# Side-chain replacements in a minibinder for a SUI1 domain-containing protein

The target is a SUI1 domain-containing protein, or possibly one domain of it: MGKNKNKKNIVYSTNPDFNYEYDEDEVEETLPPEEQLLYVSIDRKQRGGKTVVLIEGFVGEEDDLKDLGKLLKSKCGVGGSAKNGEITIQGDKRDKVIEILEKEGYQTKRKGG

Its site spans a helix bearing acidic residues and lysines, neighbouring strands and several loops. The binder is a helical protein of 70 residues, starting as: SEEERRRRRIKRLRRRVKKAATAPLERAHEEIVRRYGFSPATRLDLEFAFSDIVDAVFDTIDDIFDILFN

Here is the predicted structure of the unmutated complex.
């Protein structure tokens, strides 16, 4: 619970004049891959019998998420999407997705079955 | 520094331009799916198609910003 959770926010709040008073998005800097743990799961049932791989847990900017999504789509040769910290990849590609992510330096964990 | 502040302003502008350019596409996607009652499989195909359009818009905006500020 931290009384100190806003310690740096207080410092940043006292110097808002150079950044315009309000920033609608607090954009988190993308963590290096080795500092991230990505959860990889497969969904076989909820999308009309189509199989997708879901990648969750990304910490970073949307542009970097979309770049990772593009890499996965390209190397797997399938469709997909990247939004709101999640990537969806078409097909039964869980093992290939994990291989690619680990080659890029991410740690991965299988989630679900 | 002044260079860091300039880079942050350009980065915020780029993000805002991307959001402004893609918001109508996202609304159109949601409206189409709401109005026509597509199957779950078709909704997934549409999701991927709209994602490709958004990615192309992002790439174009990045190219424009590279021309303007690099």
């Amino acid at each position: 619970m931290g009384k100190n959770k806003n310690k740096k926010n207080i410092v940043y709040s006292t110097n808002p004049d150079f950044n315009y008073e309000y920033d609608e998005d607090e954009v988190e800097e993308t963590l290096p891959p080795e500092e991230q743990l990505l959860y990889v799961s497969i969904d076989r049932k909820q999308r009309g019998g189509k199989t997708v791989v879901l990648i969750e847990g990304f910490v970073g900017e949307e542009d970097d998420l979309k770049d990772l999504g593009k890499l996965l789509k390209s190397k797997c040769g399938v469709g997909g999407s990247a939004k709101n910290g999640e990537i969806t990849i078409q097909g039964d590609k869980r093992d290939k997705v994990i291989e690619i992510l680990e080659k890029e330096g991410y740690q991965t964990k299988r989630k679900g079955g | 520094s002044e260079e860091e502040r300039r880079r942050r302003r350009i980065k915020r502008l780029r993000r805002r331009v991307k959001k402004a350019a893609t918001a109508p596409l996202e609304r159109a996607h949601e409206e189409i799916v709401r109005r026509y009652g597509f199957s779950p499989a078709t909704r997934l195909d549409l999701e991927f198609a709209f994602s490709d359009i958004v990615d192309a818009v992002f790439d174009t905006i990045d190219d424009i910003f590279d021309i303007l500020f690099n």

All structures here are computed, so every effect on binding is a prediction, not a measurement. Each step alters the reference, the best design so far, and only improvements are carried forward.

## Phe48 to Trp

Binder Phe48, in helix 2, lies against target Gly79, Gly80, Ser81, Thr88 and Gln90. How does tryptophan change predicted affinity?

It probably lowers it. Trp48 reaches target Val52 and hydrogen-bonds to Thr88 but leaves Gly79, suggesting that the larger ring fits this patch less well.

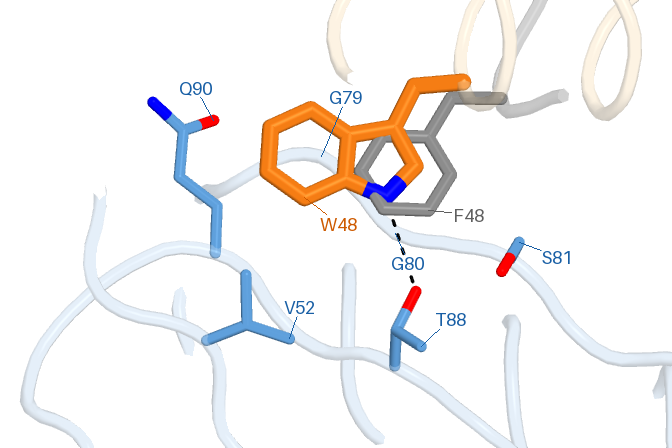
Phe48 to Trp near Val52, Gly79 and Thr88, with the old side chain gray, the new one orange and target residues blue. In every panel, a dashed line is a polar contact in that particular model; the text goes by what most predictions agree on, which may be fewer bonds.

## Val54 to Trp and Asp55 to Trp

On binder helix 2, Val54 grazes target Lys66, while Asp55 forms salt bridges with Lys66 and Lys73 and touches Lys70. What do two tryptophans do to the strength of the complex?

They are predicted to weaken it. Trp54 gains nothing, while Trp55 spreads across the target helix and onto Gly80 and Ser81. That packing may not repay the lost salt bridges, though neither replacement is tested alone.

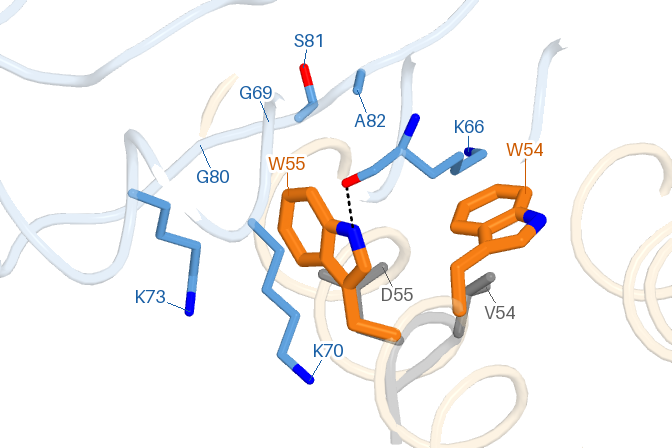
Val54 to Trp and Asp55 to Trp, with target Lys66, Lys70 and Lys73.

## Glu47 to Asp

Binder Glu47, in helix 2, hydrogen-bonds to target Ser81. Does aspartate favour binding or disfavour it?

It disfavours it in the model. Asp47 keeps the charge but hardly reaches Ser81, probably because it is one carbon shorter.

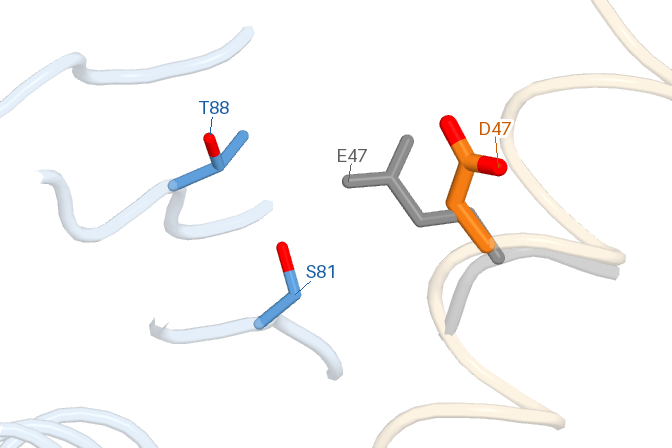
Glu47 to Asp, with target Ser81 and Thr88.

## Phe48 to Asn

Binder Phe48 covers the target patch around Gly79 and Gly80. How does a design with asparagine there compare with the reference?

It is predicted to fall far short. No reliable bound arrangement emerges, so its contacts are unknown. A small polar amide presumably cannot replace a flat, hydrophobic ring.

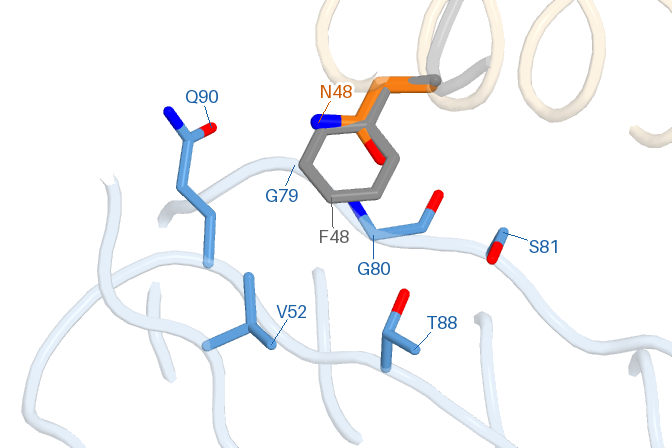
Phe48 to Asn, with target Gly79, Gly80 and Gln90.

## Arg15 to Tyr

Binder Arg15, in helix 1, only brushes target Asp23 and Val27. What would you expect from tyrosine here?

Expect roughly unchanged binding. Tyr15 rests against target Glu62 and hydrogen-bonds to it, apparently for little net gain.

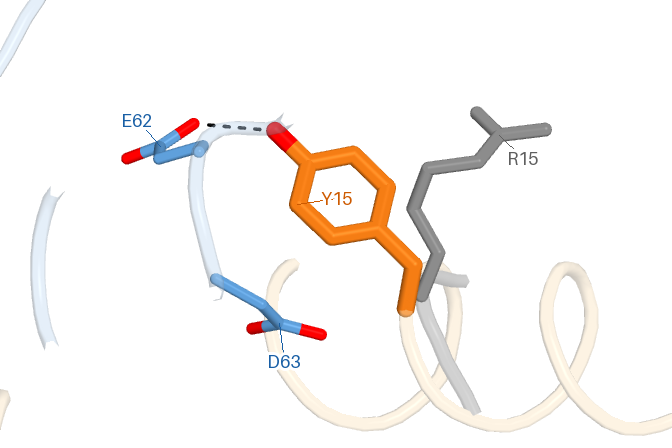
Arg15 to Tyr, with target Glu62 and Asp63 and the old binder superimposed on the new pose.

## Ala41 to Ser

Binder Ala41, early in helix 2, touches target Lys50. How does serine change predicted affinity?

It probably leaves it unchanged. Ser41 hydrogen-bonds to Lys50, perhaps an even trade for the alanine's packing.

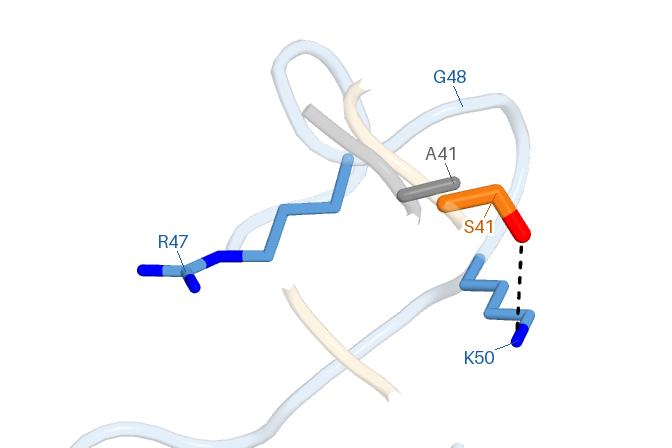
Ala41 to Ser, with target Arg47, Gly48 and Lys50.

## Lys11 to Arg

Binder Lys11, in helix 1, forms a salt bridge with target Glu61. What does arginine do to the strength of the complex?

Nothing notable is predicted. Arg11 makes the same bridge, so either positive side chain seems to serve.

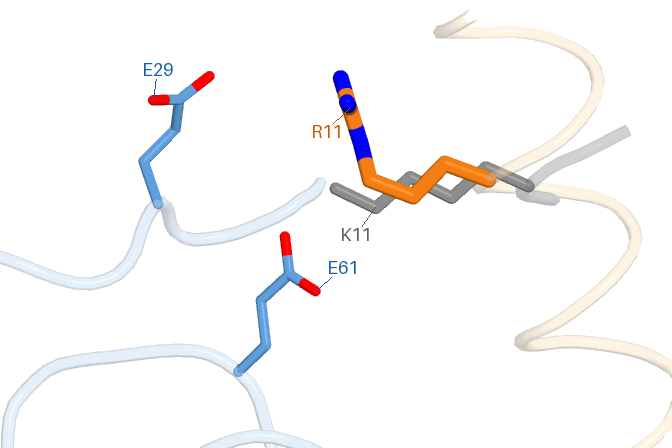
Lys11 to Arg, with target Glu29 and Glu61.

## Lys18 to Arg

Binder Lys18, in helix 1, pairs with target Asp63. Does arginine favour binding or disfavour it?

It favours it in the model, and this design becomes the reference. Arg18 bridges both Asp63 and Asp67, plausibly because its broad guanidinium group can span two acids. Elsewhere, binder Ser51 gains hydrogen bonds to target Lys73 and the Gly80 backbone, while binder Lys11 and Asp55 lose their bridges to Glu61 and Lys66, respectively.

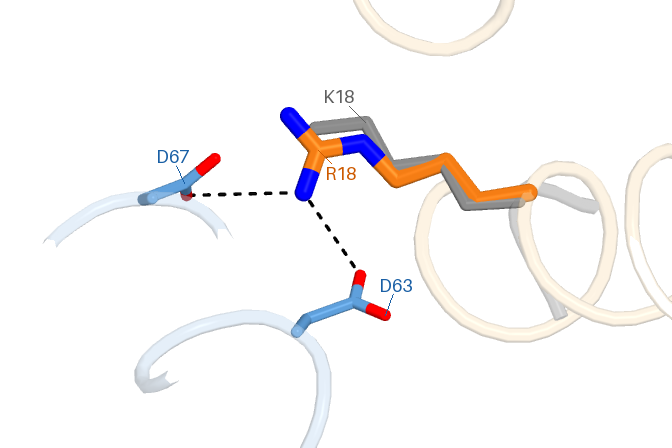
Lys18 to Arg, with target Asp63 and Asp67 and the old binder superimposed on the new pose.

## Asp52 to Ala and Asp55 to Leu

Both aspartates, on binder helix 2, pair with target Lys73, and Asp55 also touches Lys70. How does a design with alanine and leucine compare with the reference?

It is predicted to do far worse. Leu55 lies against target Lys66, Lys70 and Lys73, but Ala52 makes scant contact. Lys73 loses both salt bridges and its hydrogen bond with binder Ser51, which suggests that it needs charged or polar partners.

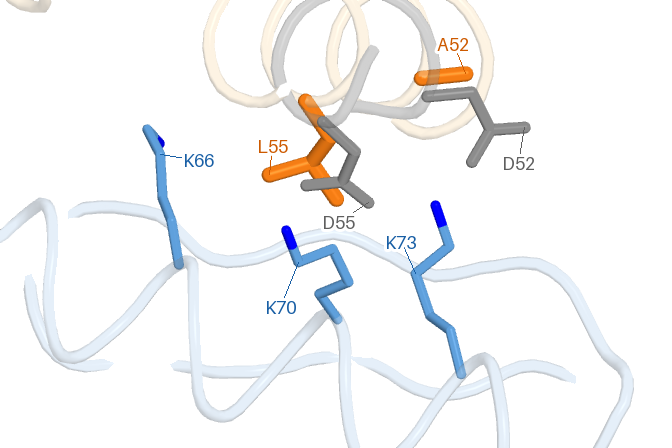
Asp52 to Ala and Asp55 to Leu, with target Lys66, Lys70 and Lys73.

## Phe48 to Met and Asp55 to Gln

Binder Phe48 covers the target's glycine patch, and Asp55 pairs with target Lys73. What would you expect from methionine and glutamine in their places?

Expect much weaker binding. Met48 misses target Ser81 and Thr88, and neutral Gln55 touches only Lys70. Either the lost ring or the lost charge could be responsible, or both.

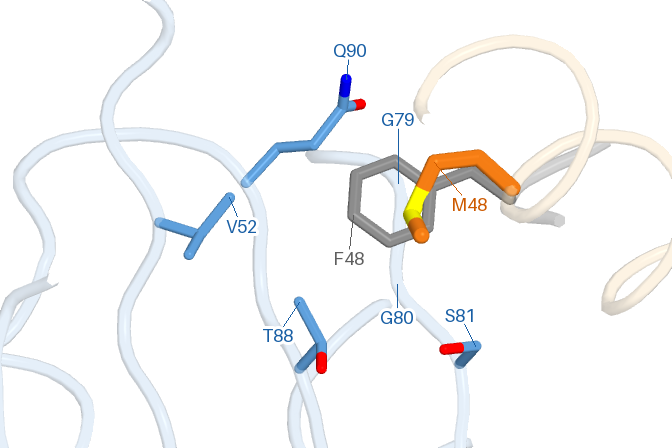
Phe48 to Met, with target Gly79, Gly80, Ser81 and Thr88.

## Arg15 to Tyr and Phe58 to Arg

Binder Arg15 now pairs with target Glu61 and touches Asp63, while Phe58, in helix 2, leans on target Asp63 and Lys66. How do tyrosine at 15 and arginine at 58 change predicted affinity?

They probably raise it, and both join the reference. Tyr15 touches Asp63. Arg58 keeps the Lys66 contact, bridges Asp63 and Asp67, and hydrogen-bonds to the Asp63 backbone. These polar contacts look well suited to an acidic patch, but the gain belongs to the pair.

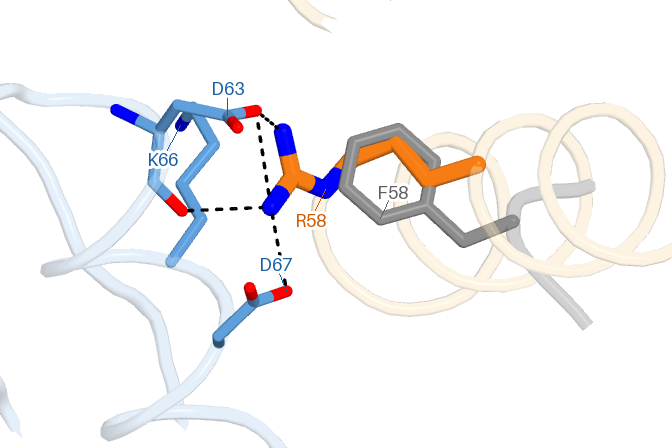
Phe58 to Arg, with target Asp63, Lys66 and Asp67.

## Arg9 to Lys and Arg18 to Lys

On binder helix 1, Arg9 has no lasting target contact, while Arg18 bridges target Asp63 and Asp67. What do two lysines do to the strength of the complex?

Nothing notable, by prediction. Lys9 skims target Glu21, and Lys18 holds only Asp63. Binder Arg58 also pairs with Asp67 in the reference, which may make arginine at 18 less important than before.

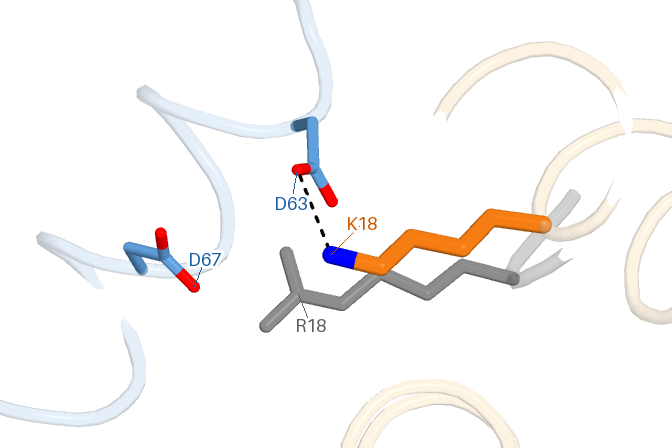
Arg18 to Lys, with target Asp63 and Asp67.

## Tyr15 to Arg and Arg58 to Tyr

Binder Tyr15 touches target Asp63, and Arg58 bridges Asp63 and Asp67. Does swapping the two side chains favour binding or disfavour it?

Neither, the model suggests. Tyr58 gives up the bridges but stays against target Asp63 and Lys66. New salt bridges may compensate: binder Arg15 pairs with Glu61 and Asp63, binder Lys11 with Asp64, and binder Glu47 with Lys83.

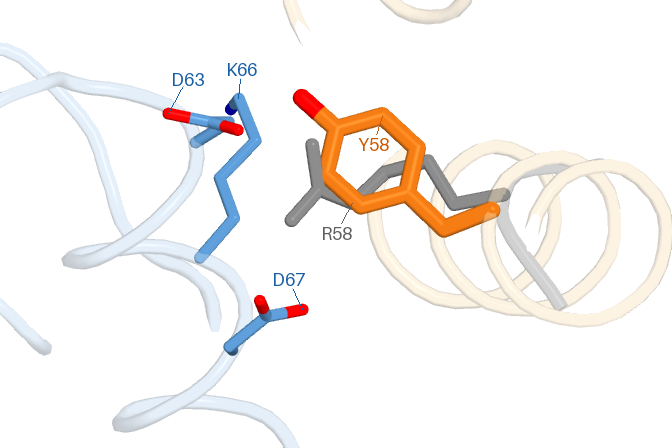
Arg58 to Tyr, with target Asp63, Lys66 and Asp67.

## Ala41 to Ser in the current reference

Binder Ala41 still touches target Lys50. How does serine compare with the reference now?

It probably matches it in predicted binding. The hydrogen bond to Lys50 forms again, perhaps worth little because water can supply one too.

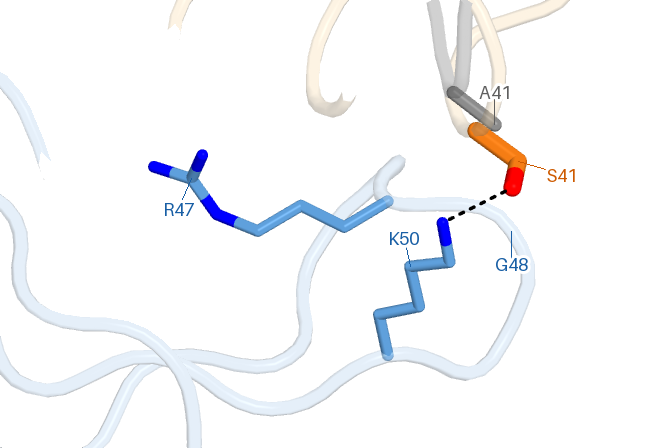
Ala41 to Ser, with target Arg47, Gly48 and Lys50.

## Arg16 to Gln

Binder Arg16, in helix 1, has no consistent partner on the target. What would you expect from glutamine?

Expect about the same binding. Gln16 finds no partner either, so this charge appears dispensable.

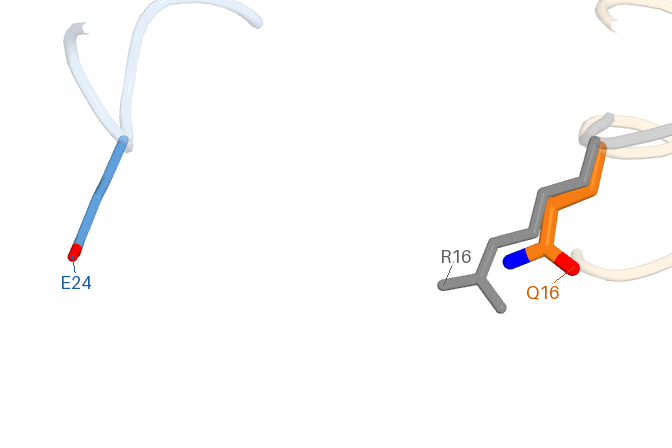
Arg16 to Gln, with target Glu24.

## Phe50 to Leu

Binder Phe50, in helix 2, makes no sustained contact with the target. How does leucine change predicted affinity?

It probably raises it, and Leu50 joins the reference. It makes no sustained contact either, although binder Tyr15 now touches target Glu61 and hydrogen-bonds to Asp64. The binder's helices may settle differently, but direct contacts do not explain the gain.

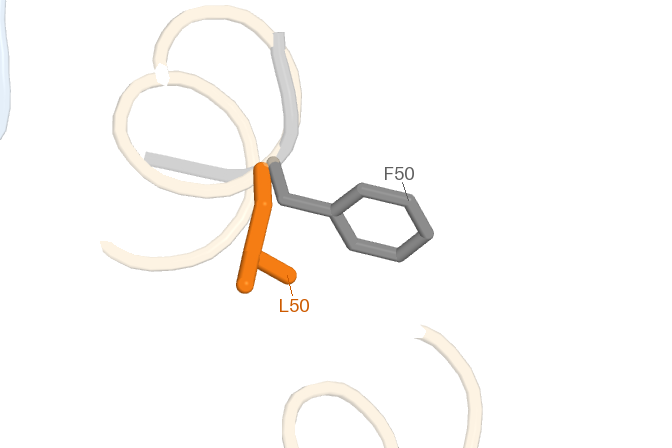
Phe50 to Leu, with no target residue near enough to draw.

## Arg58 to Lys

Binder Arg58 bridges target Asp63 and Asp67, bonds to the Asp63 backbone and touches Lys66. What does lysine do to the strength of the complex?

It is predicted to weaken it greatly. Lys58 keeps only the Asp63 bridge, binder Arg12 loses target Glu61, and binder Tyr15 loses Glu61 and Asp64. Charge alone seems insufficient. Arginine, tyrosine and phenylalanine all have flat groups and lie against Asp63 and Lys66, so shape may matter too.

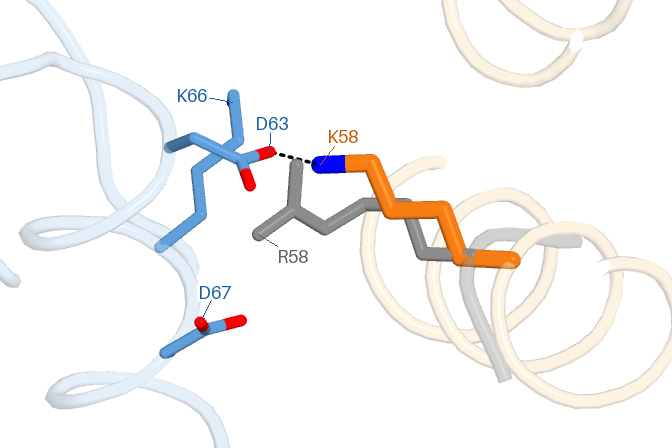
Arg58 to Lys, with target Asp63, Lys66 and Asp67.

## Tyr15 to Arg

Binder Tyr15 rests on target Glu61 and Asp63 and hydrogen-bonds to Asp64. Does arginine favour binding or disfavour it?

Neither, according to the prediction. Arg15 pairs with Glu61 while binder Arg12 loses that bridge, plausibly an even exchange. This hints that Arg58 supplies most of the gain it shares with Tyr15.

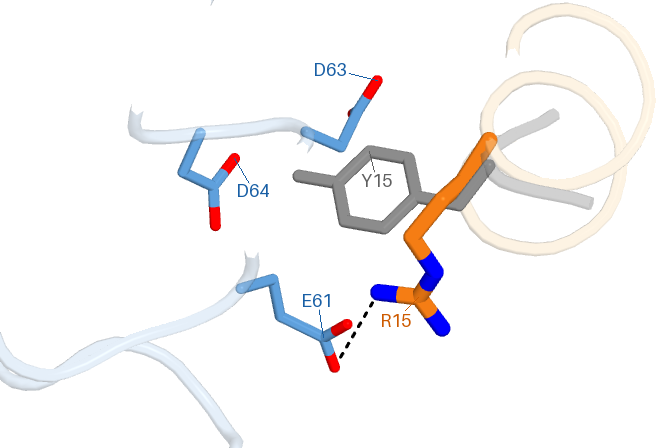
Tyr15 to Arg, with target Glu61, Asp63 and Asp64.

## Arg15 to Tyr, Lys18 to Arg, Phe50 to Leu and Phe58 to Arg together

The best design carries these four replacements and is predicted to bind far better than the start, with a confidently modelled interface: SEEERRRRRIKRLRYRVRKAATAPLERAHEEIVRRYGFSPATRLDLEFALSDIVDAVRDTIDDIFDILFN

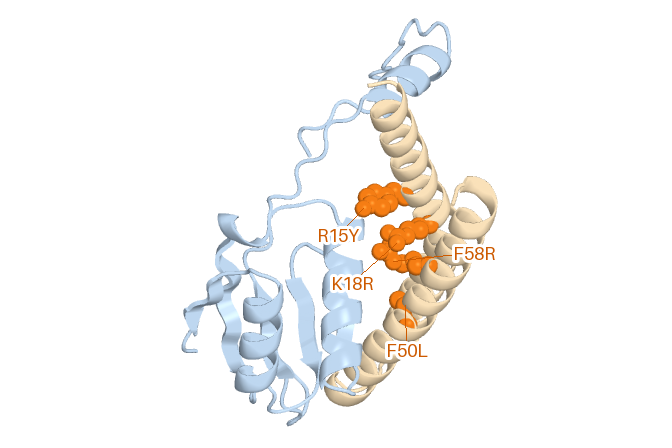
The final complex, with the target pale blue, the binder pale orange and the replaced side chains as orange spheres.

## What this target wants from a binder

On binder helix 2, the predictions favour phenylalanine at 48 over the target's Gly79 and Gly80, and glutamate at 47 to reach Ser81. They also favour keeping the binder's aspartates at 52 and 55 opposite target Lys73, though these change only in paired replacements. Binder Leu44, Asp45, Ser51 and Asp59 add contacts but remain untested.

At target Asp63 and Asp67, the predictions favour arginine, especially at binder position 58; arginine at 18 seems to matter less once that is present. Leucine is preferred to phenylalanine at 50, apparently indirectly, while binder positions 9, 11, 15, 16 and 41 tolerate the alternatives tried.

The changes to avoid, by these predictions, are a bulkier ring or a small polar group at 48, a shorter acid at 47, removal of the acids facing target Lys73, and lysine at 58.